A tyrosine flanked by acidic side chains marks the site on our target, the ferredoxin subunit of a bacterial naphthalene 1,2-dioxygenase system. The binder is a nanobody, numbered sequentially along its chain. All structures and binding outcomes here are computed, and none comes from an assay.

Target: MNWTRIAKVADVGDDEGMPFNLDGKELALFRSDGEFFATDNVCTHQYALLSDGYVEDGCVECPLHQAQFDLRTGEAKCAPATQPIRVYPIKVEEDDIYVAIE

Starting nanobody: QVQLVESGGGLVQAGGSLRLSCAASGRTSSIKTAGWFRQAPGKEREFVAAILYSKERTYYADSVKGRFTISRDNAKNTVYLQMNSLKPEDTAVYYCAARANKPGISANPGRYDYWGQGTQVTVSS

Modelled complex:
Amino acid sequence: MNWTRIAKVADVGDDEGMPFNLDGKELALFRSDGEFFATDNVCTHQYALLSDGYVEDGCVECPLHQAQFDLRTGEAKCAPATQPIRVYPIKVEEDDIYVAIE
Amino acid sequence: QVQLVESGGGLVQAGGSLRLSCAASGRTSSIKTAGWFRQAPGKEREFVAAILYSKERTYYADSVKGRFTISRDNAKNTVYLQMNSLKPEDTAVYYCAARANKPGISANPGRYDYWGQGTQVTVSS
Repeated sequence: MNWTRIAKVADVGDDEGMPFNLDGKELALFRSDGEFFATDNVCTHQYALLSDGYVEDGCVECPLHQAQFDLRTGEAKCAPATQPIRVYPIKVEEDDIYVAIE
Repeated sequence: QVQLVESGGGLVQAGGSLRLSCAASGRTSSIKTAGWFRQAPGKEREFVAAILYSKERTYYADSVKGRFTISRDNAKNTVYLQMNSLKPEDTAVYYCAARANKPGISANPGRYDYWGQGTQVTVSS
């Protein structure tokens, strides 16, 4: 795995998302219950950014269409979402956050 | 807590413009997201537009995108909806809504904590 430093822990608030780009990919970093997650940022329903959505209990809701995704697995929780989002390995060392997109 | 009061509604001809205002009072520093919803007779309340305060990010329903603009004036604790190129199908009661304490944009009215009483917008053909 090729780990890339993308942010500091202090950059991401509780129950909040932060967009970032890495190698031409639009990605999102989330914090929920003290744990960090990395996902694709474009909702499977187009033109909405998951980093702007509502985060609760390890899930994110798309801003426009109420689709919900599990941040750990990427799986869609209910309609209208039917396709999962991609999730990426993440680690925290000291106060730095790393992601591996392969 | 937070009180929201809408103003600026009225009767306008198709193709015209209106600007709605939503004045917030009370514990306004707790507000993280503000939005506009509308409800036509016999229909469910539907999402129109929202703004996420921390990032100044805006989202619009497809039916109003390019015609409506949401904005805010933090000093006045007021959120605006500029409605241009109005159509008869925009006729509805427009509600201001606010979400406190947690950030995030949602088109789901159930995610909003505070609501105004609404202002009528009528667009004649």

Replacements are always in the binder, and the residues they contact are the target's. Each mutant is built on the current lead, initially the starting nanobody, and is carried forward only if it outperforms that lead.

We begin with E56G, at a CDR2 glutamate with no steady target contact. Adding it should make binding no different. Glycine makes no steady contact either, so this side chain seems dispensable.

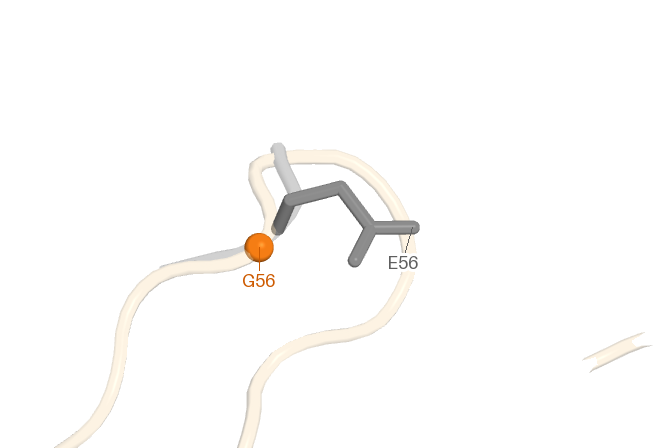
E56G has no target residue near enough to draw; close-ups show old side chains gray, new ones orange and target residues blue. The close-ups each come from a single predicted structure, whose polar contacts are dashed; only those that persist from model to model count as bonds in the text.

R57L and P103A replace a CDR2 arginine salt-bridged to Asp52 and a CDR3 proline resting on Glu16. As far as predicted binding goes, the pair is detrimental. Both new residues only graze the target, and binder Lys55 loses its own bridge to Asp52. Either replacement could be responsible.

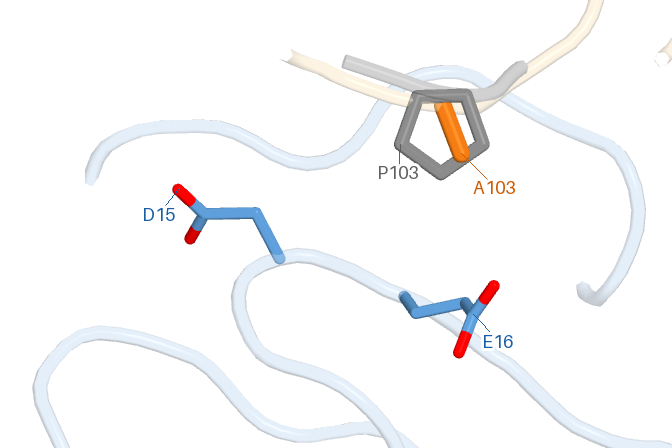
P103A beside target Asp15 and Glu16.

Next come Y59R and S106T. Binder Tyr59, in CDR2, lies against Ala48, Asp52, Pro63 and Leu64, hydrogen-bonding to Asp52 and the Leu49 backbone; Ser106, in CDR3, hydrogen-bonds to Glu61. Introducing both sharply decreases predicted affinity. No reliable pose emerges, so there are no new contacts to interpret.

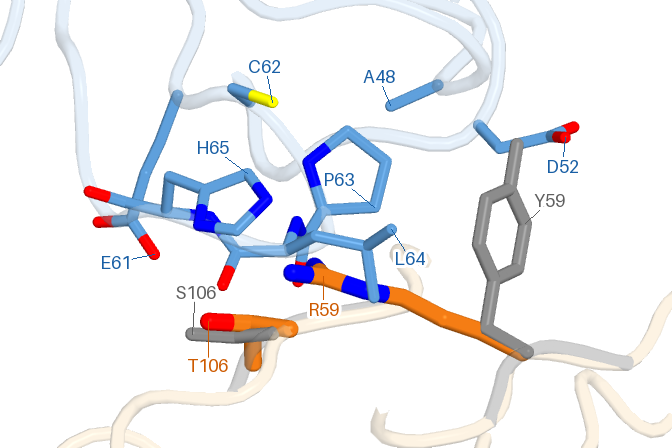
Y59R and S106T laid onto the earlier pose, near target Asp52, Glu61, Pro63 and Leu64.

R111W replaces a CDR3 arginine that lies on Tyr54 and forms salt bridges with Glu56 and Glu61. The mutant is predicted to perform worse than the current lead. Tryptophan keeps the packing but cannot pair with the glutamates, suggesting that charge matters here.

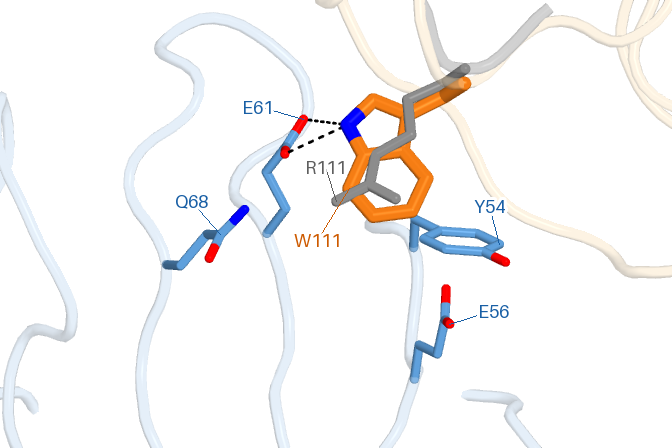
R111W with target Tyr54, Glu56 and Glu61.

R99I and N108R both alter CDR3, where Arg99 packs against and hydrogen-bonds to Tyr54, and Asn108 touches Gln66. The mutant behaves as an improved binder in the model and becomes the current lead. Ile99 still lies on Tyr54, while Arg108 gains a salt bridge to Glu61, a hydrogen bond to the Gln66 backbone and contact with Gln68. Binder Lys102 also picks up the Val55 backbone. The new bridge is a plausible cause, though neither replacement is tested alone.

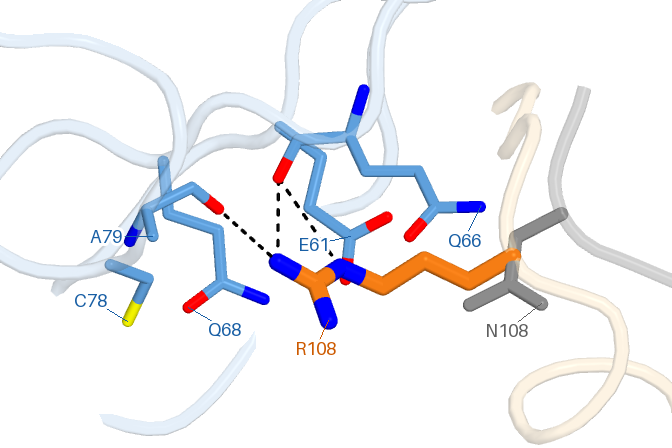
N108R with target Glu61, Gln66 and Gln68.

A107S changes a CDR3 alanine that touches Leu64 and hydrogen-bonds through its backbone to Gln66. It is predicted to help binding and joins the current lead. Serine merely brushes Glu61 and the stretch from Pro63 to Gln66, so the contacts do not explain the gain.

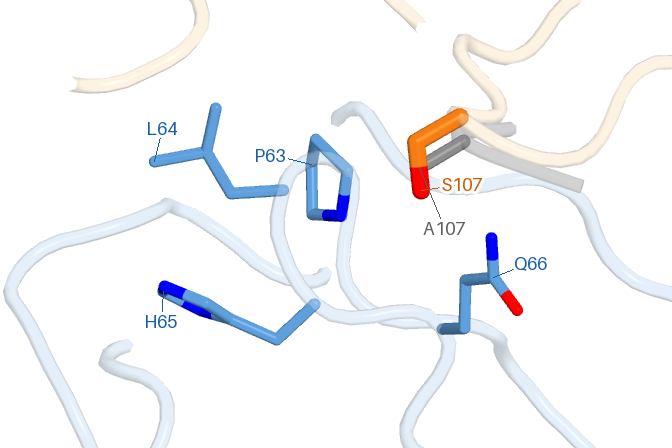
A107S beside target Pro63, Leu64, His65 and Gln66.

S106Y puts a ring in place of the serine bonded to Glu61. Adding it should make binding much weaker. Tyrosine lies against Tyr54 and Glu61 without that hydrogen bond, while binder Ile105 loses its backbone bond to Tyr54 and Lys102 its bridge to Glu56. The extra bulk probably displaces the loop.

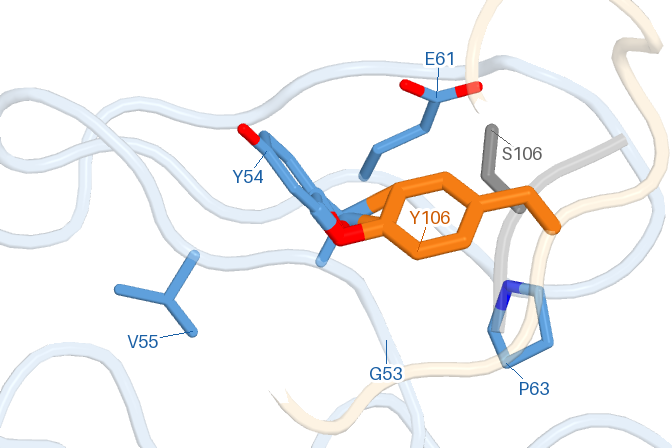
S106Y with target Tyr54, Glu61 and Pro63.

S106D swaps the same Glu61 partner for an acid. For predicted binding, this is strongly detrimental. Aspartate sits close to Glu61, where like charges presumably repel, and the same Ile105 and Lys102 bonds disappear.

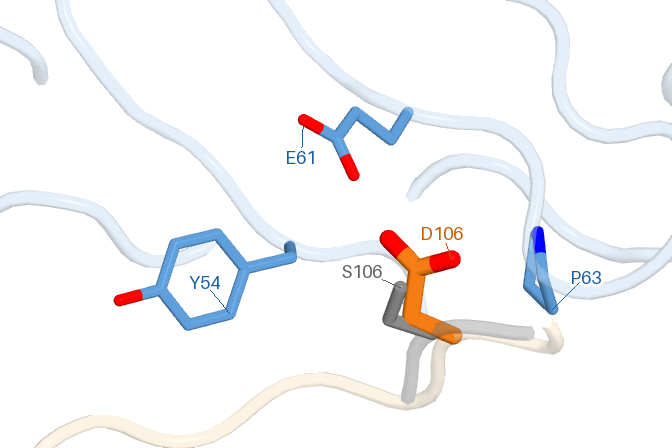
S106D with target Tyr54, Glu61 and Pro63.

K102A shortens a CDR3 lysine that packs against Asp15 and Tyr54, bridges to Asp15 and Glu56, and hydrogen-bonds to the Val55 backbone. Introducing it decreases predicted affinity. Alanine retains only the Tyr54 contact, apparently lacking the reach and charge to serve this acidic patch.

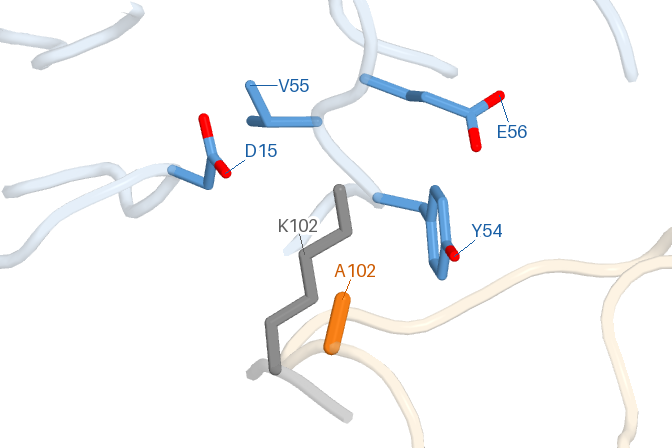
K102A with target Asp15, Tyr54, Val55 and Glu56.

I105M comes with S106T. In CDR3, Ile105 rests on Pro63 and makes backbone-to-backbone hydrogen bonds with Asp52 and Tyr54, while Ser106 engages Glu61. This mutant is expected to perform far worse than the current lead. Yet those contacts all survive, and methionine adds packing on Asp52, so the contacts leave the drop unexplained.

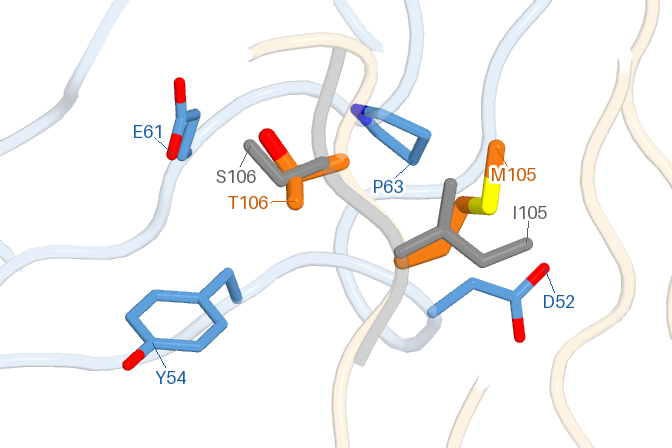
I105M and S106T with target Asp52, Tyr54, Glu61 and Pro63.

Now I105M, at that position over Pro63, is paired with R108I, replacing the arginine bonded to Glu61 and the Gln66 backbone. The mutant is modelled as a severely compromised binder. Met105 keeps the backbone bonds, but Ile108 offers only packing, and binder Lys102 lets go of Glu56. Lost charge pairing may contribute, although methionine, shared with the previous mutant, is also suspect.

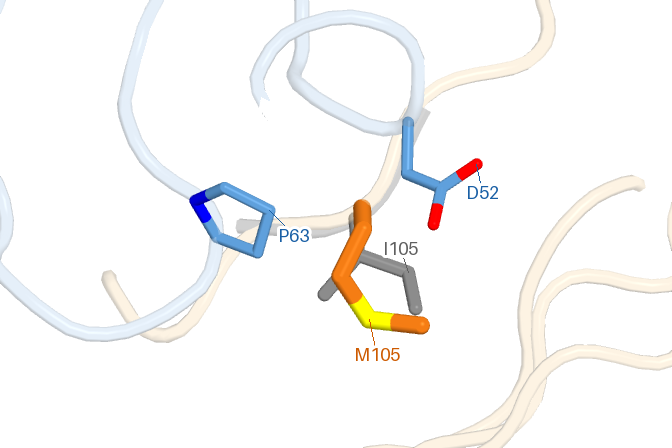
I105M with target Asp52 and Pro63.

K102M and S107L replace the lysine bridging Asp15 and Glu56 and the serine skimming the Pro63 loop. Together they are predicted to hinder binding greatly. Methionine packs on Asp15 and Tyr54 without the lysine's polar bonds, and leucine settles against Pro63, Leu64 and His65. Added nonpolar contact seems a poor exchange for charge.

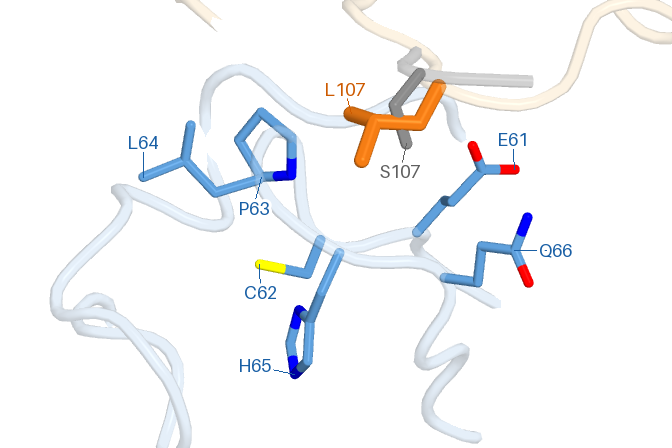
S107L with target Pro63, Leu64 and His65.

K55Y and S106N alter the CDR2 lysine that bridges to Asp52 and hydrogen-bonds to the Gly17 and Ser51 backbones, along with the serine bonded to Glu61. Adding them should make binding much weaker. Tyr55 only lies on Pro19, Asn106 hardly reaches Glu61, and binder Ile105 loses its bond to Tyr54. With polar anchors gone from both loops, the blame cannot be apportioned.

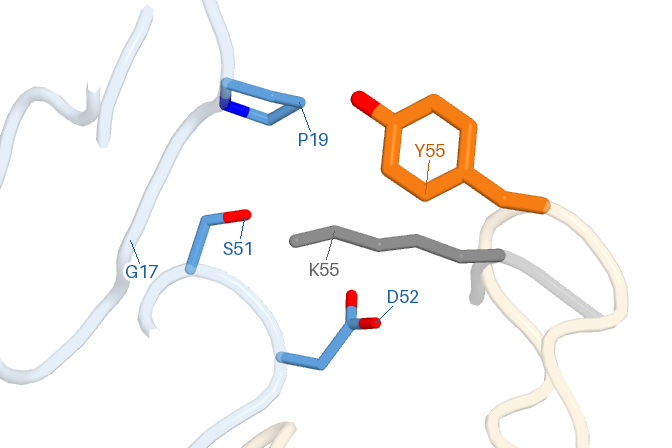
K55Y with target Gly17, Pro19, Ser51 and Asp52.

K102R and S107P revisit the lysine between Asp15 and Glu56 and the lightly touching serine. In the prediction, the combination is detrimental. Arginine keeps both salt bridges but loses the Val55 backbone bond, while proline packs along Pro63 to Gln66. That missing bond or a stiffer loop could be the cause.

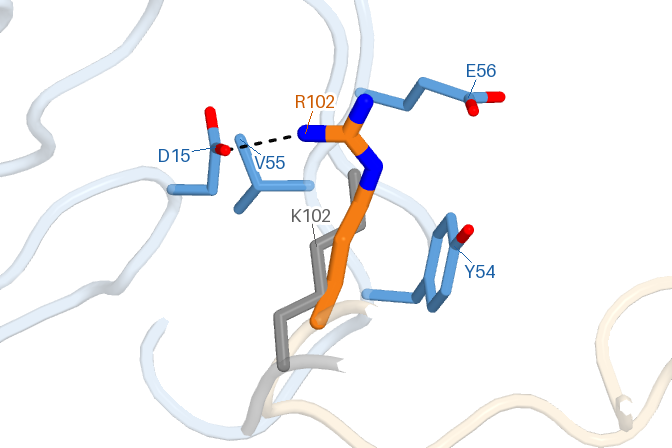
K102R with target Asp15, Tyr54, Val55 and Glu56.

P103D and R111W replace the proline on Glu16 and the arginine bridging Glu56 and Glu61. Introducing them greatly decreases predicted affinity. Aspartate leaves Glu16, tryptophan retains only Tyr54, and binder Lys102 loses its salt bridges too. Adding an acid while removing a base probably suits this acidic surface poorly.

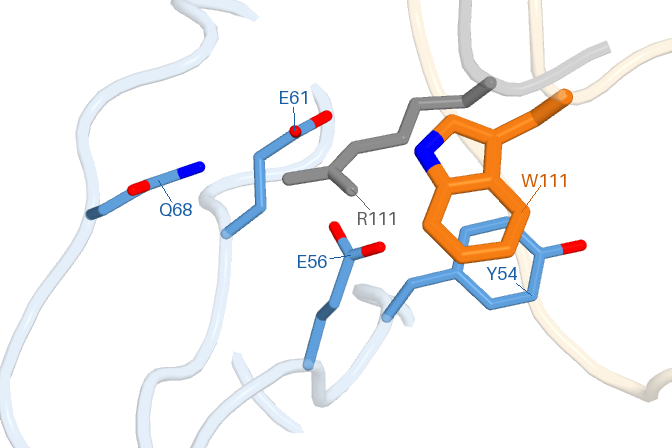
R111W with target Tyr54, Glu56 and Glu61.

L52E and R57P change CDR2 residues that both lie against target Asp52, the arginine also forming a salt bridge. The mutant is predicted to perform worse than the current lead. The new glutamate makes no steady contact, proline keeps only packing, and binder Lys55 loses its hydrogen bonds and bridge. Charge repulsion or a distorted loop could dislodge that lysine.

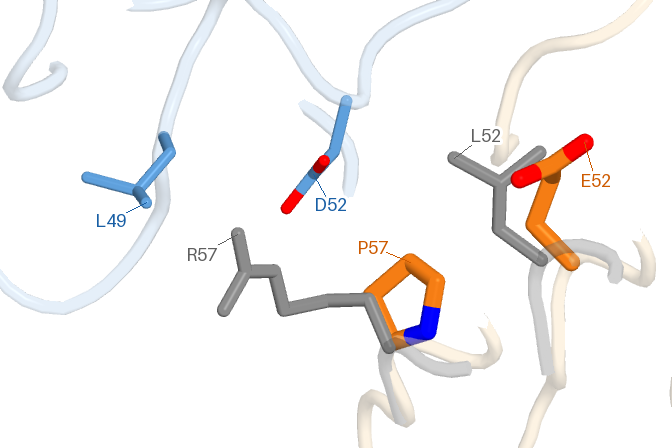
L52E and R57P with target Leu49 and Asp52.

R57S changes only that arginine paired with Asp52. The mutant is modelled as equivalent to the current lead, which stays in place. Serine hydrogen-bonds to Asp52, so a salt bridge seems unnecessary here. The earlier Arg57 mutants may have suffered more from disturbing binder Lys55.

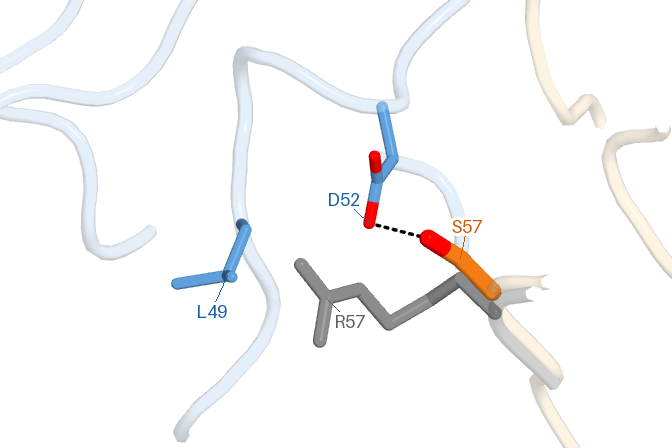
R57S with target Leu49 and Asp52.

Y59G and S107D remove the ring nestled among Ala48, Asp52, Pro63 and Leu64 and put an acid in place of the serine skimming the Pro63 loop. They are predicted to hinder binding severely. No reliable pose emerges, as with the other mutant lacking Tyr59, which points to that ring as an anchor without isolating it.

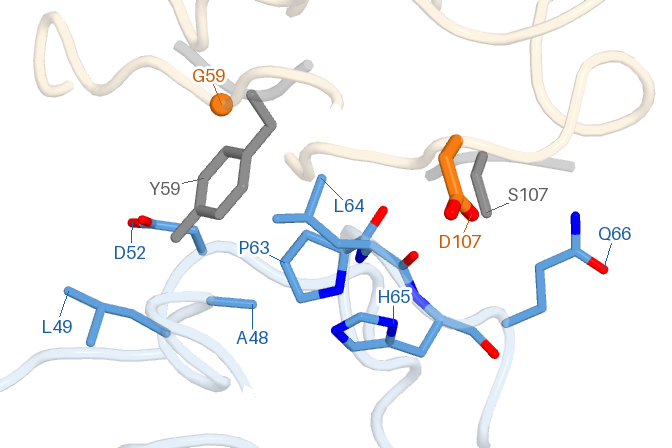
Y59G and S107D with target Ala48, Asp52, Pro63 and Leu64.

The best design overall carries R99I, A107S and N108R. It is predicted to bind far better than the starting nanobody, with moderate confidence in the modelled interface.

Final nanobody: QVQLVESGGGLVQAGGSLRLSCAASGRTSSIKTAGWFRQAPGKEREFVAAILYSKERTYYADSVKGRFTISRDNAKNTVYLQMNSLKPEDTAVYYCAAIANKPGISSRPGRYDYWGQGTQVTVSS

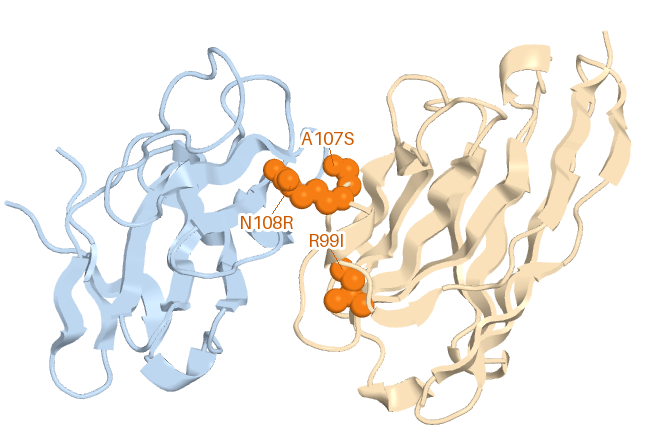
The final complex, with the target pale blue, the binder pale orange and the changed side chains as orange spheres.

For this target, the predictions favor positive side chains facing its acids: binder Lys102 toward Asp15 and Glu56, Arg111 toward Glu56 and Glu61, Arg108 toward Glu61, and Lys55 toward Asp52. Single replacements support this at binder positions 102 and 111; the rest is inferred from pairs. They also favor keeping binder Tyr59 in its partly nonpolar niche, Ile105 over Pro63 with its backbone bonded to Asp52 and Tyr54, and small serines at 106 and 107. Ile99 suffices against Tyr54, while binder position 56 tolerates glycine and 57 tolerates serine. The changes to avoid, as computed, are bulk or negative charge at binder position 106, new acids facing this acidic surface, and trading the CDR3 salt bridges for nonpolar packing.